Point mutations in a minibinder against antitoxin HigA

The target is the bacterial antitoxin HigA.

Target sequence: MKLKPIHTEQDYEEALAEVDKLFDAKPGTAKGDKLEILVTLIEAYEAKELPISDPTPVDYLVYLMESRGMSRQELGEYIGGKSRVSEILNGKRDLTLNMIRRLHFDLGISADLLISPVAINEVNNAMSCRKPR

Starting binder sequence: MSLRYFRSRAERALYVIWRLQREYRRVRRSRRPDRKALRRLAKRIRRARFKYRLYGPGSRRTIRRILRR

Predicted complex (target, then binder):
């Protein structure tokens, strides 16, 4: 299939089918280049038509614990205790600058993420990382 | 979702996989799972895994750890 813009849902489904065919294409090959281009076009369509909200700091902390197998007690070493972690994950307490510095320098979390506003992402997306209130 | 929160497209892809898998589990565990939503989420997860392979170092173990389900 020739590369073309994705304007319609039919175009999107066709691009997805081509991506499935090229799933194992190696980077740097002609098929790999085609795959990269298709993924870029698909990302643009998804960003416009099927958005996923930016992570909040709480979203990312939950992600970190799950992906790295980190307990609340282990995260508490950077936050100031297990109960402090619970308050932050429940939105009852904000991250302090000192916590942000430790999370950034010791755990490698983006500072831009850690300082981002919490409330914006909950309003702009149907998908939520926390239970509805 | 902005790349500025991540060190690379590969890292963003890992987070997206996790977000979609979490939503997939939530829908699957509901009283009456929406089968159409589950199929759409599975497709999106598959494509996010693809992006990780495309942008990442090709670590199959890393992919399996993130994509355990």
């Amino acid at each position: 299939m020739k590369l073309k813009p994705i304007h319609t849902e039919q175009d999107y489904e066709e691009a997805l089918a081509e991506v499935d065919k090229l799933f194992d294409a190696k980077p740097g090959t002609a098929k790999g280049d085609k795959l990269e281009i298709l993924v870029t076009l698909i990302e643009a369509y998804e960003a416009k038509e099927l958005p996923i909200s930016d992570p909040t700091p709480v979203d990312y902390l939950v992600y970190l614990m799950e992906s790295r197998g980190m307990s609340r007690q282990e995260l508490g070493e950077y936050i100031g205790g297990k109960s402090r972690v619970s308050e932050i994950l429940n939105g009852k307490r904000d991250l302090t600058l000192n916590m942000i510095r430790r999370l950034h320098f010791d755990l490698g979390i983006s500072a831009d993420l850690l300082i981002s506003p919490v409330a914006i992402n909950e309003v702009n997306n149907a998908m939520s990382c926390r239970k509805p209130r | 979702m902005s790349l500025r929160y991540f060190r690379s497209r590969a890292e963003r892809a890992l987070y997206v996989i996790w977000r979609l898998q979490r939503e997939y589990r939530r829908v699957r565990r509901s009283r009456r799972p929406d089968r159409k939503a589950l199929r759409r989420l599975a497709k999106r997860i598959r494509r996010a895994r693809f992006k990780y392979r495309l942008y990442g170092p090709g670590s199959r173990r890393t992919i399996r750890r993130i994509l355990r389900r």

All structures and binding outcomes described here come from computation, and none is measured.

1. The first variant changes binder tyrosine 15 to leucine in the starting design, which is the initial incumbent (the best design so far). Tyr15, in helix 1, rests against target Pro55 and Tyr63. The mutation appears highly detrimental to predicted binding and is discarded. Leu15 keeps both partners and adds target Tyr60, but the binder shifts and its N-terminus loses contacts with target Asp54 and Pro55. The aromatic ring may be needed to seat the helix.

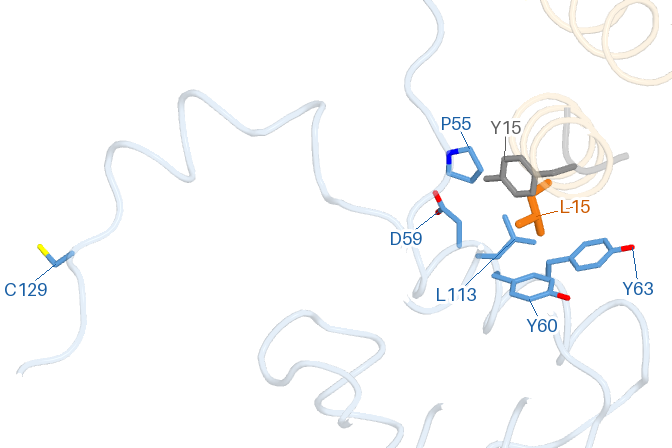
Tyrosine 15 (gray) to leucine (orange), with target residues in blue, including Pro55, Tyr60 and Tyr63. Only one of the repeated predictions is pictured each time, with dashes for its possible hydrogen bonds; the discussion ignores those that don't recur across predictions.

2. Binder tyrosine 5 to glutamine alters an N-terminal loop residue that lies against target Asp54, Pro55, Asp112 and Leu113. On the predictions, this is a loss for binding, and the incumbent stands. Gln5 retains only Asp112 in a shifted pose, suggesting that a slim polar side chain cannot cover the same surface as the ring.

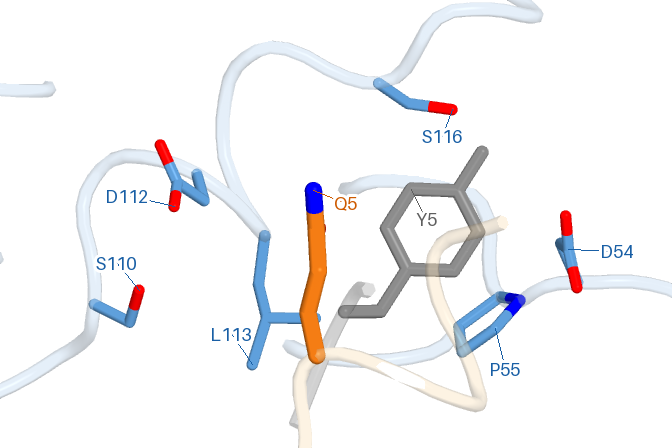
Tyrosine 5 to glutamine, near target Asp54, Pro55, Asp112 and Leu113.

3. Binder leucine 14 to proline replaces a helix 1 residue that only grazes target Tyr63. In this variant, the modelled association is about as strong as in the incumbent, which is retained. Pro14 grazes the same residue, although the binder moves. Proline usually strains a helix, and new contacts elsewhere, such as a salt bridge from binder Arg9 to target Glu43, may offset that cost.

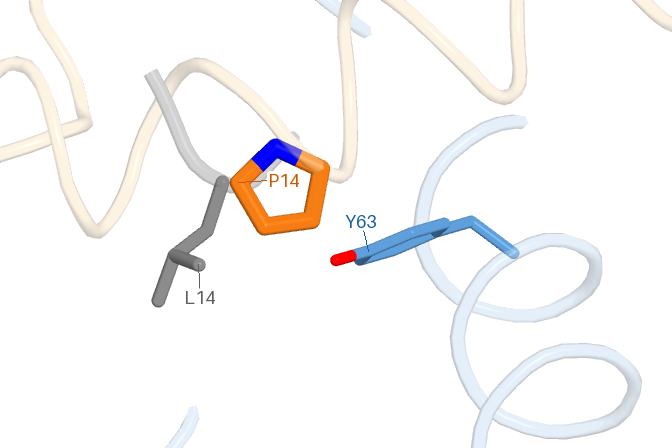
Leucine 14 to proline, beside target Tyr63.

4. Binder leucine 14 to phenylalanine revisits the same marginal contact with target Tyr63. Introduced into the incumbent, the mutation roughly preserves predicted binding and is not adopted. Phe14 meets Tyr63 more fully, while the pose shifts and binder Arg12 loses its salt bridge to target Glu43. Gains and losses may cancel.

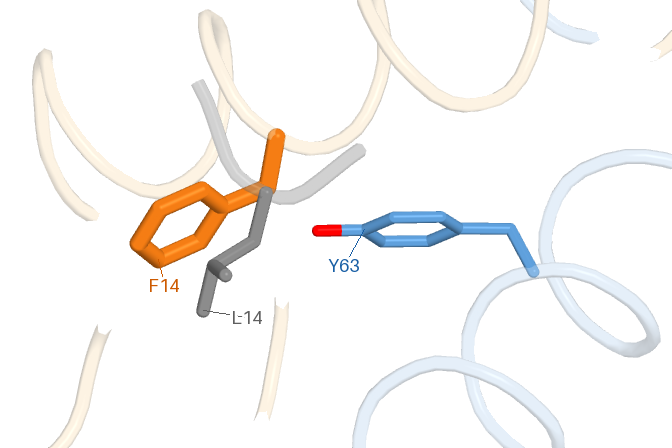
Leucine 14 to phenylalanine, beside target Tyr63.

5. Binder tryptophan 18 to leucine replaces a helix 1 side chain that lies against target Val62, Tyr63 and Glu66 and hydrogen-bonds to Glu66. The mutation greatly weakens predicted binding and is discarded. The variant cannot be placed reliably on the target, so its contacts are unknown. Leucine lacks both the broad face and the hydrogen-bond donor of the indole ring, and either could matter.

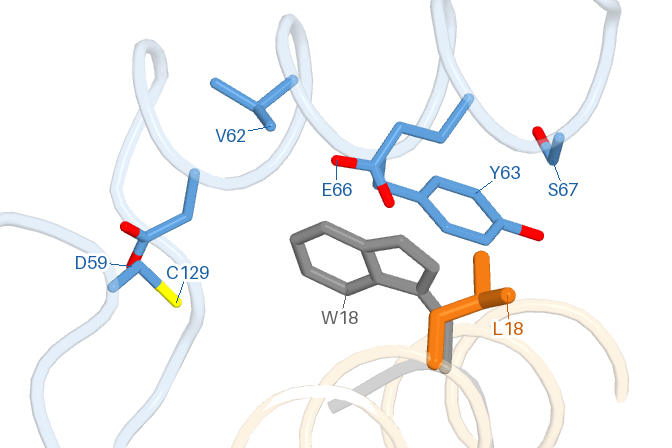
Tryptophan 18 to leucine, overlaid on the earlier design's pose near target Val62, Tyr63 and Glu66.

6. Binder tyrosine 5 to asparagine returns to the loop residue covering target Asp54, Pro55, Asp112 and Leu113. The change appears detrimental to computed binding and is dropped. Asn5 only brushes Asp112, and binder Met1 and Ser2 lose contacts as the pose moves. As with glutamine, the amide is probably too small to span this patch.

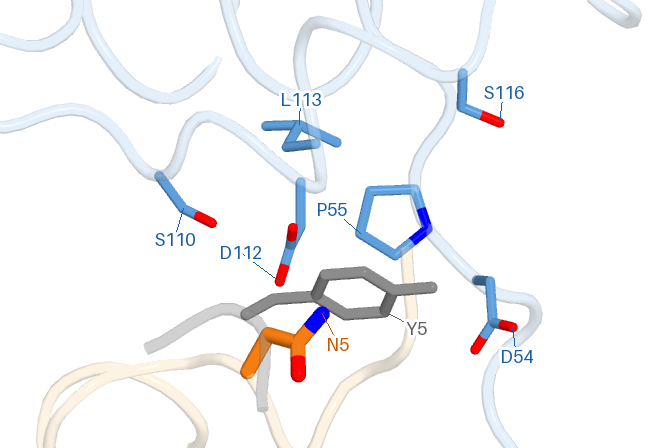
Tyrosine 5 to asparagine, near target Asp54, Pro55, Asp112 and Leu113.

7. Binder phenylalanine 50 to leucine alters a helix 2 contact with target Val19. Judged by the model, this is neutral for binding, and Phe50 stays. In a shifted pose, Leu50 meets target Phe23 instead, so one hydrophobic contact plausibly substitutes for another.

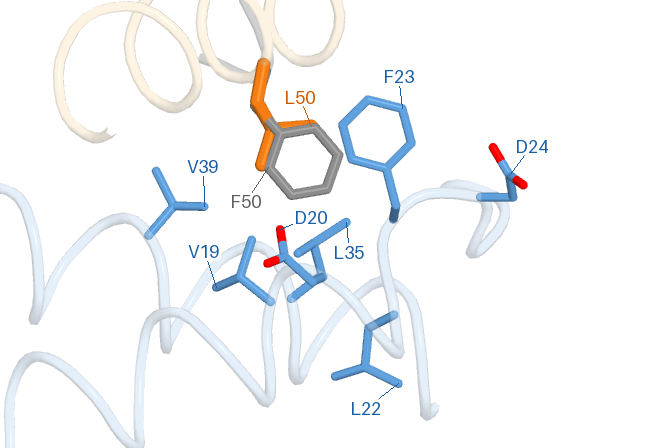
Phenylalanine 50 to leucine, near target Val19, Phe23 and Leu35.

8. Binder arginine 40 to phenylalanine changes a helix 2 residue with no consistent target contact. In this variant, predicted binding is about as strong as in the incumbent, which is kept. Phe40 settles against target Tyr12, Glu49 and Leu50. The contacts do not explain why this added packing brings no benefit.

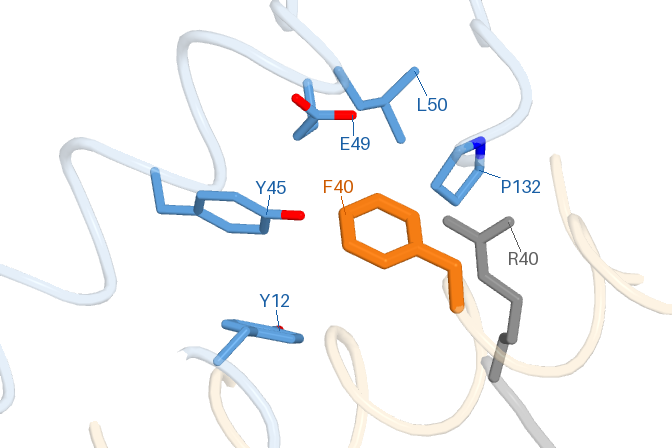
Arginine 40 to phenylalanine, near target Tyr12, Glu49 and Leu50.

9. Binder arginine 46 to serine shortens another helix 2 residue without a stable partner on the target. Built into the incumbent, the mutation maintains modelled binding and is not carried forward. Ser46 also makes no lasting contact, which probably accounts for the tolerance.

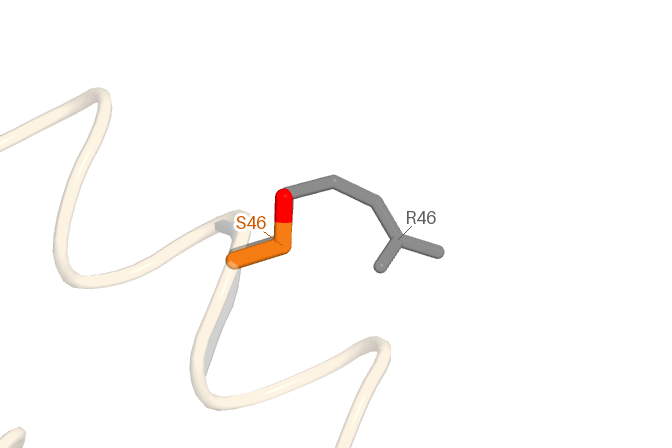
Arginine 46 to serine, with the earlier binder overlaid on the new pose and no target residue close enough to draw.

10. Binder tyrosine 15 to isoleucine puts a branched aliphatic residue where the ring meets target Pro55 and Tyr63. The mutation sharply weakens predicted binding and is rejected. Ile15 touches target Pro55, Asp59, Tyr60 and Tyr63, but the binder again shifts and loses N-terminal contacts. Reaching more neighbours does not seem to replace the fit of the tyrosine.

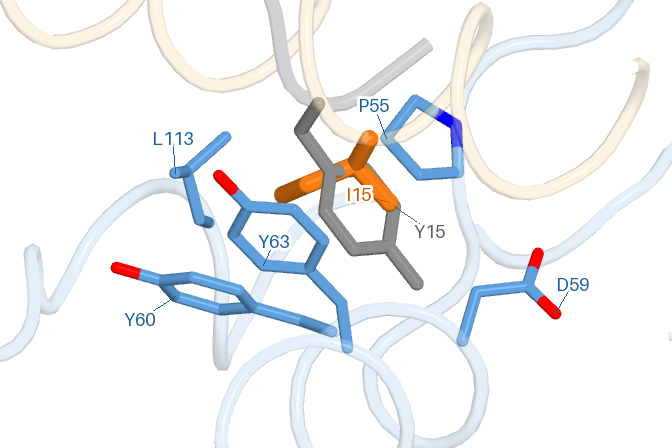
Tyrosine 15 to isoleucine, with the earlier binder overlaid on the new pose near target Pro55, Asp59, Tyr60 and Tyr63.

11. Binder arginine 19 to methionine replaces a helix 1 residue that leans on target Ile52 and hydrogen-bonds to the backbone and side chain of target Ser53. The change appears inconsequential for predicted binding, and Arg19 stays. Met19 keeps the Ile52 contact without the hydrogen bonds, suggesting that these bonds contribute little on balance.

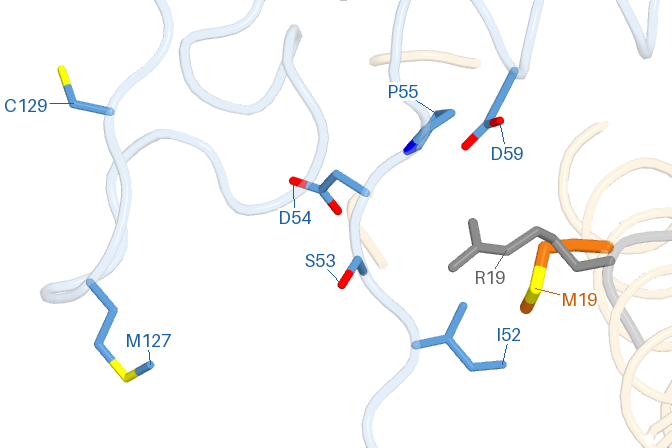
Arginine 19 to methionine, near target Ile52, Ser53, Asp54 and Pro55.

12. Binder tyrosine 5 to arginine places a positive charge where the ring contacts target Asp54, Pro55, Asp112 and Leu113. By the computed result, this is a loss for binding, and Tyr5 is retained. Arg5 touches target Asp112, Leu113 and Ser116 and makes a backbone hydrogen bond to target Ser110, but leaves Asp54 and Pro55 as the pose shifts. Glutamine and asparagine lose that pair too, so shape may matter more here than complementary charge.

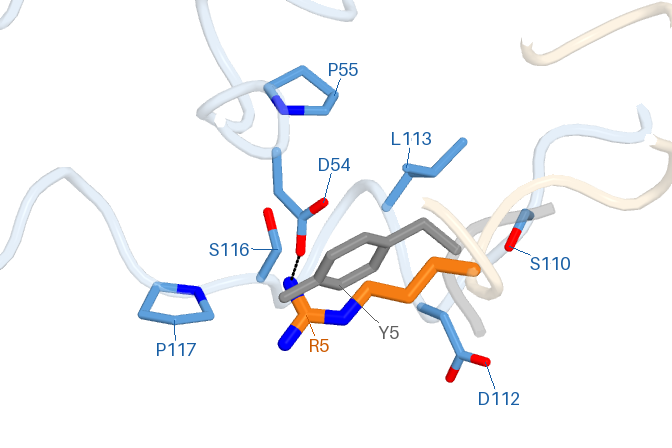
Tyrosine 5 to arginine, near target Asp54, Pro55, Ser110, Asp112 and Leu113.

13. Binder arginine 53 to tyrosine alters a helix 2 residue that just reaches target Phe23. In this variant, the expected affinity is about that of the incumbent, which stands. Tyr53 remains just as peripheral, probably too distant for useful ring packing. New hydrogen bonds from binder Arg60 to the target backbone bring no evident advantage.

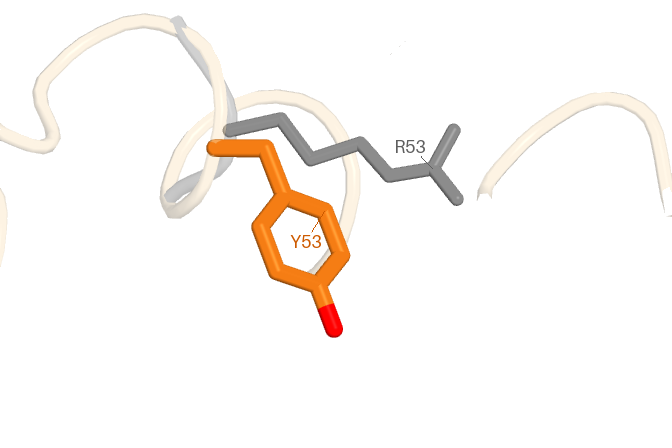
Arginine 53 to tyrosine, with the earlier binder overlaid on the new pose and no target residue in drawing range.

14. Binder phenylalanine 6 to histidine changes a loop residue resting on target Pro55. Placed in the incumbent, the mutation greatly loosens predicted binding and is discarded. His6 holds no steady contact, the binder moves, and its Met1 and Ser2 lose their hold on target Asp54. The smaller, more polar ring probably suits the nonpolar proline surface poorly.

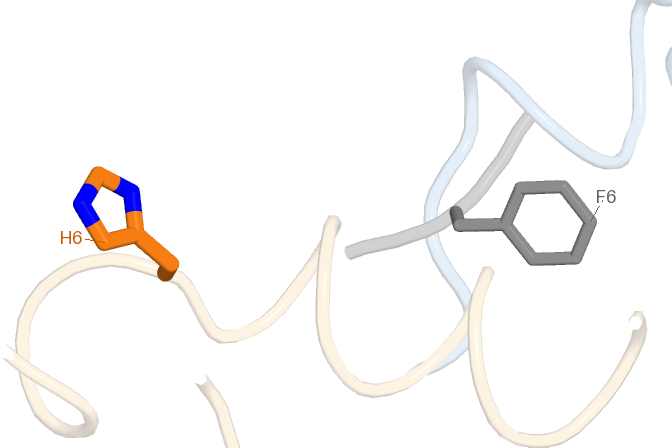
Phenylalanine 6 to histidine, with the earlier binder overlaid on the new pose and no target residue near enough to show.

15. Binder tyrosine 15 to valine puts a small branched side chain at the contact with target Pro55 and Tyr63. The mutation severely weakens modelled binding and is rejected. Val15 touches the same target residues as Ile15, and the same N-terminal contacts are lost. All three aliphatic replacements thus point to a need for tyrosine's size, ring or hydroxyl, without distinguishing among them.

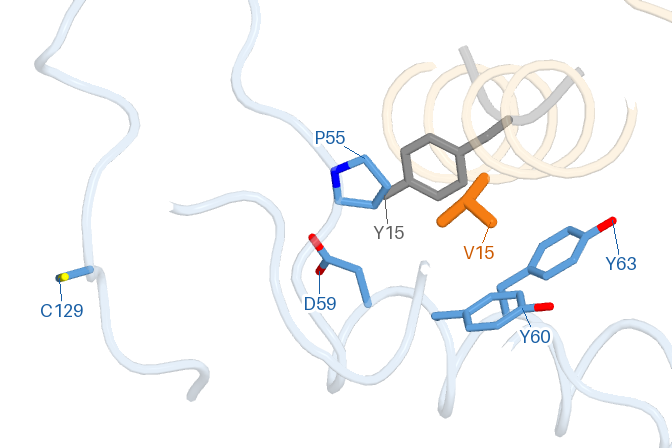
Tyrosine 15 to valine, near target Pro55, Asp59, Tyr60 and Tyr63.

16. Binder arginine 49 to phenylalanine changes a helix 2 residue with no persistent target contact. The mutation appears beneficial to predicted binding, and this variant becomes the incumbent. Phe49 makes no persistent contact either, so the contacts do not explain the gain. An indirect effect on the binder's own structure is possible.

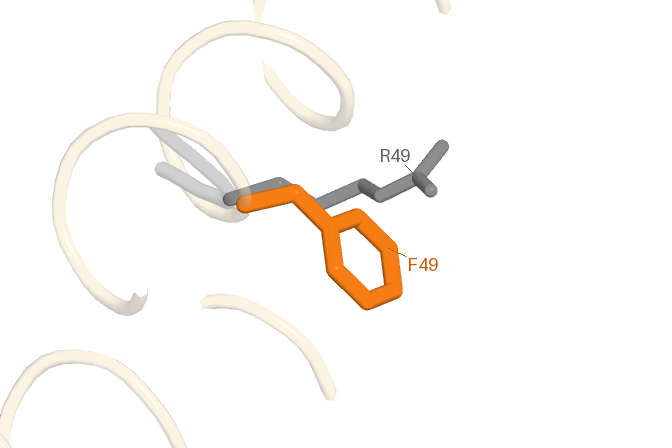
Arginine 49 to phenylalanine, with the earlier binder overlaid on the new pose and no target residue close enough to draw.

17. Binder arginine 47 to phenylalanine is made in the Phe49 incumbent, where this helix 2 arginine lies against target Tyr12 and Leu16 and forms a salt bridge with target Glu13. On the predictions, this is a gain for binding, and the double mutant becomes the incumbent. In a shifted pose, Phe47 sits among target Leu16, Val39, Ile42 and Glu46, while binder Lys43 takes up Tyr12 and Glu13. Covering this largely hydrophobic patch probably outweighs the lost salt bridges, including that from binder Lys51 to target Glu46.

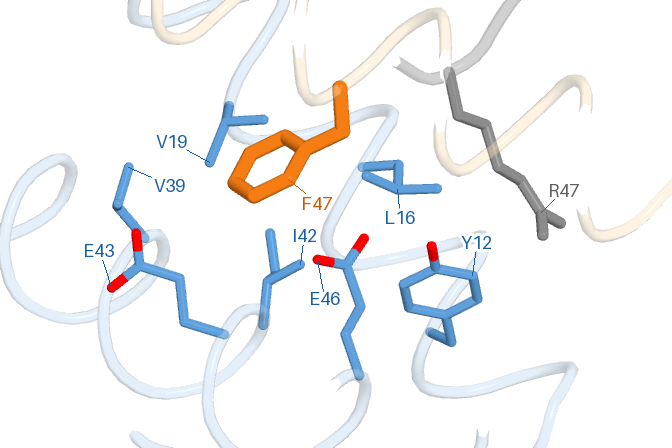
Arginine 47 to phenylalanine, near target Tyr12, Leu16, Val39, Ile42 and Glu46.

18. Binder arginine 64 to valine alters a helix 3 residue that skims target Pro27. In this variant, computed binding is about as strong as in the incumbent, which is kept. Val64 has no stable target contact, and the original one was probably too slight to matter.

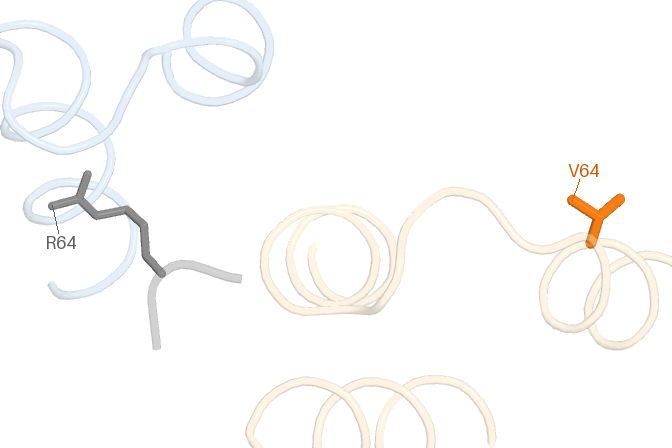
Arginine 64 to valine, with the earlier binder overlaid on the new pose and no target residue in drawing range.

The best design overall combines arginine 47 to phenylalanine with arginine 49 to phenylalanine. Its predicted binding is far better than that of the starting design, and its interface is modelled with confidence.

Final binder sequence: MSLRYFRSRAERALYVIWRLQREYRRVRRSRRPDRKALRRLAKRIRFAFFKYRLYGPGSRRTIRRILRR

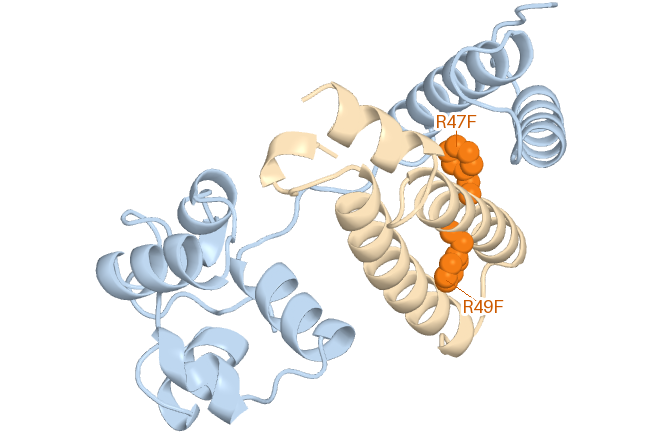
The final complex, with the target in pale blue, the binder in pale orange and the mutated binder side chains Phe47 and Phe49 as orange spheres.

Against HigA, the predictions favor a binder anchored by aromatic side chains. In the binder's loop, these are Tyr5, on target Asp54, Asp112 and Leu113, and Phe6, which contacts target Pro55 at the start and Tyr60 in the final design. In helix 1, they are Tyr15, on target Pro55, Tyr60 and Tyr63, and Trp18, on target Val62, Tyr63 and Glu66. In helix 2, phenylalanine is favored over arginine at position 47, facing target Leu16, Val39 and Ile42, and at position 49, for reasons that remain unclear.

Binder position 50 accepts phenylalanine or leucine, and position 19 accepts arginine or methionine against target Ile52. Basic binder residues such as Arg12, Lys43, Arg44 and Lys51 pair with target glutamates, although no variant tests them directly. The mutations tried at binder positions 14, 40, 46, 53 and 64 make little predicted difference. The predictions argue against aliphatic replacements for Tyr15 or Trp18, amides or arginine in place of Tyr5, and histidine in place of Phe6, even where the new residue reaches additional target neighbours.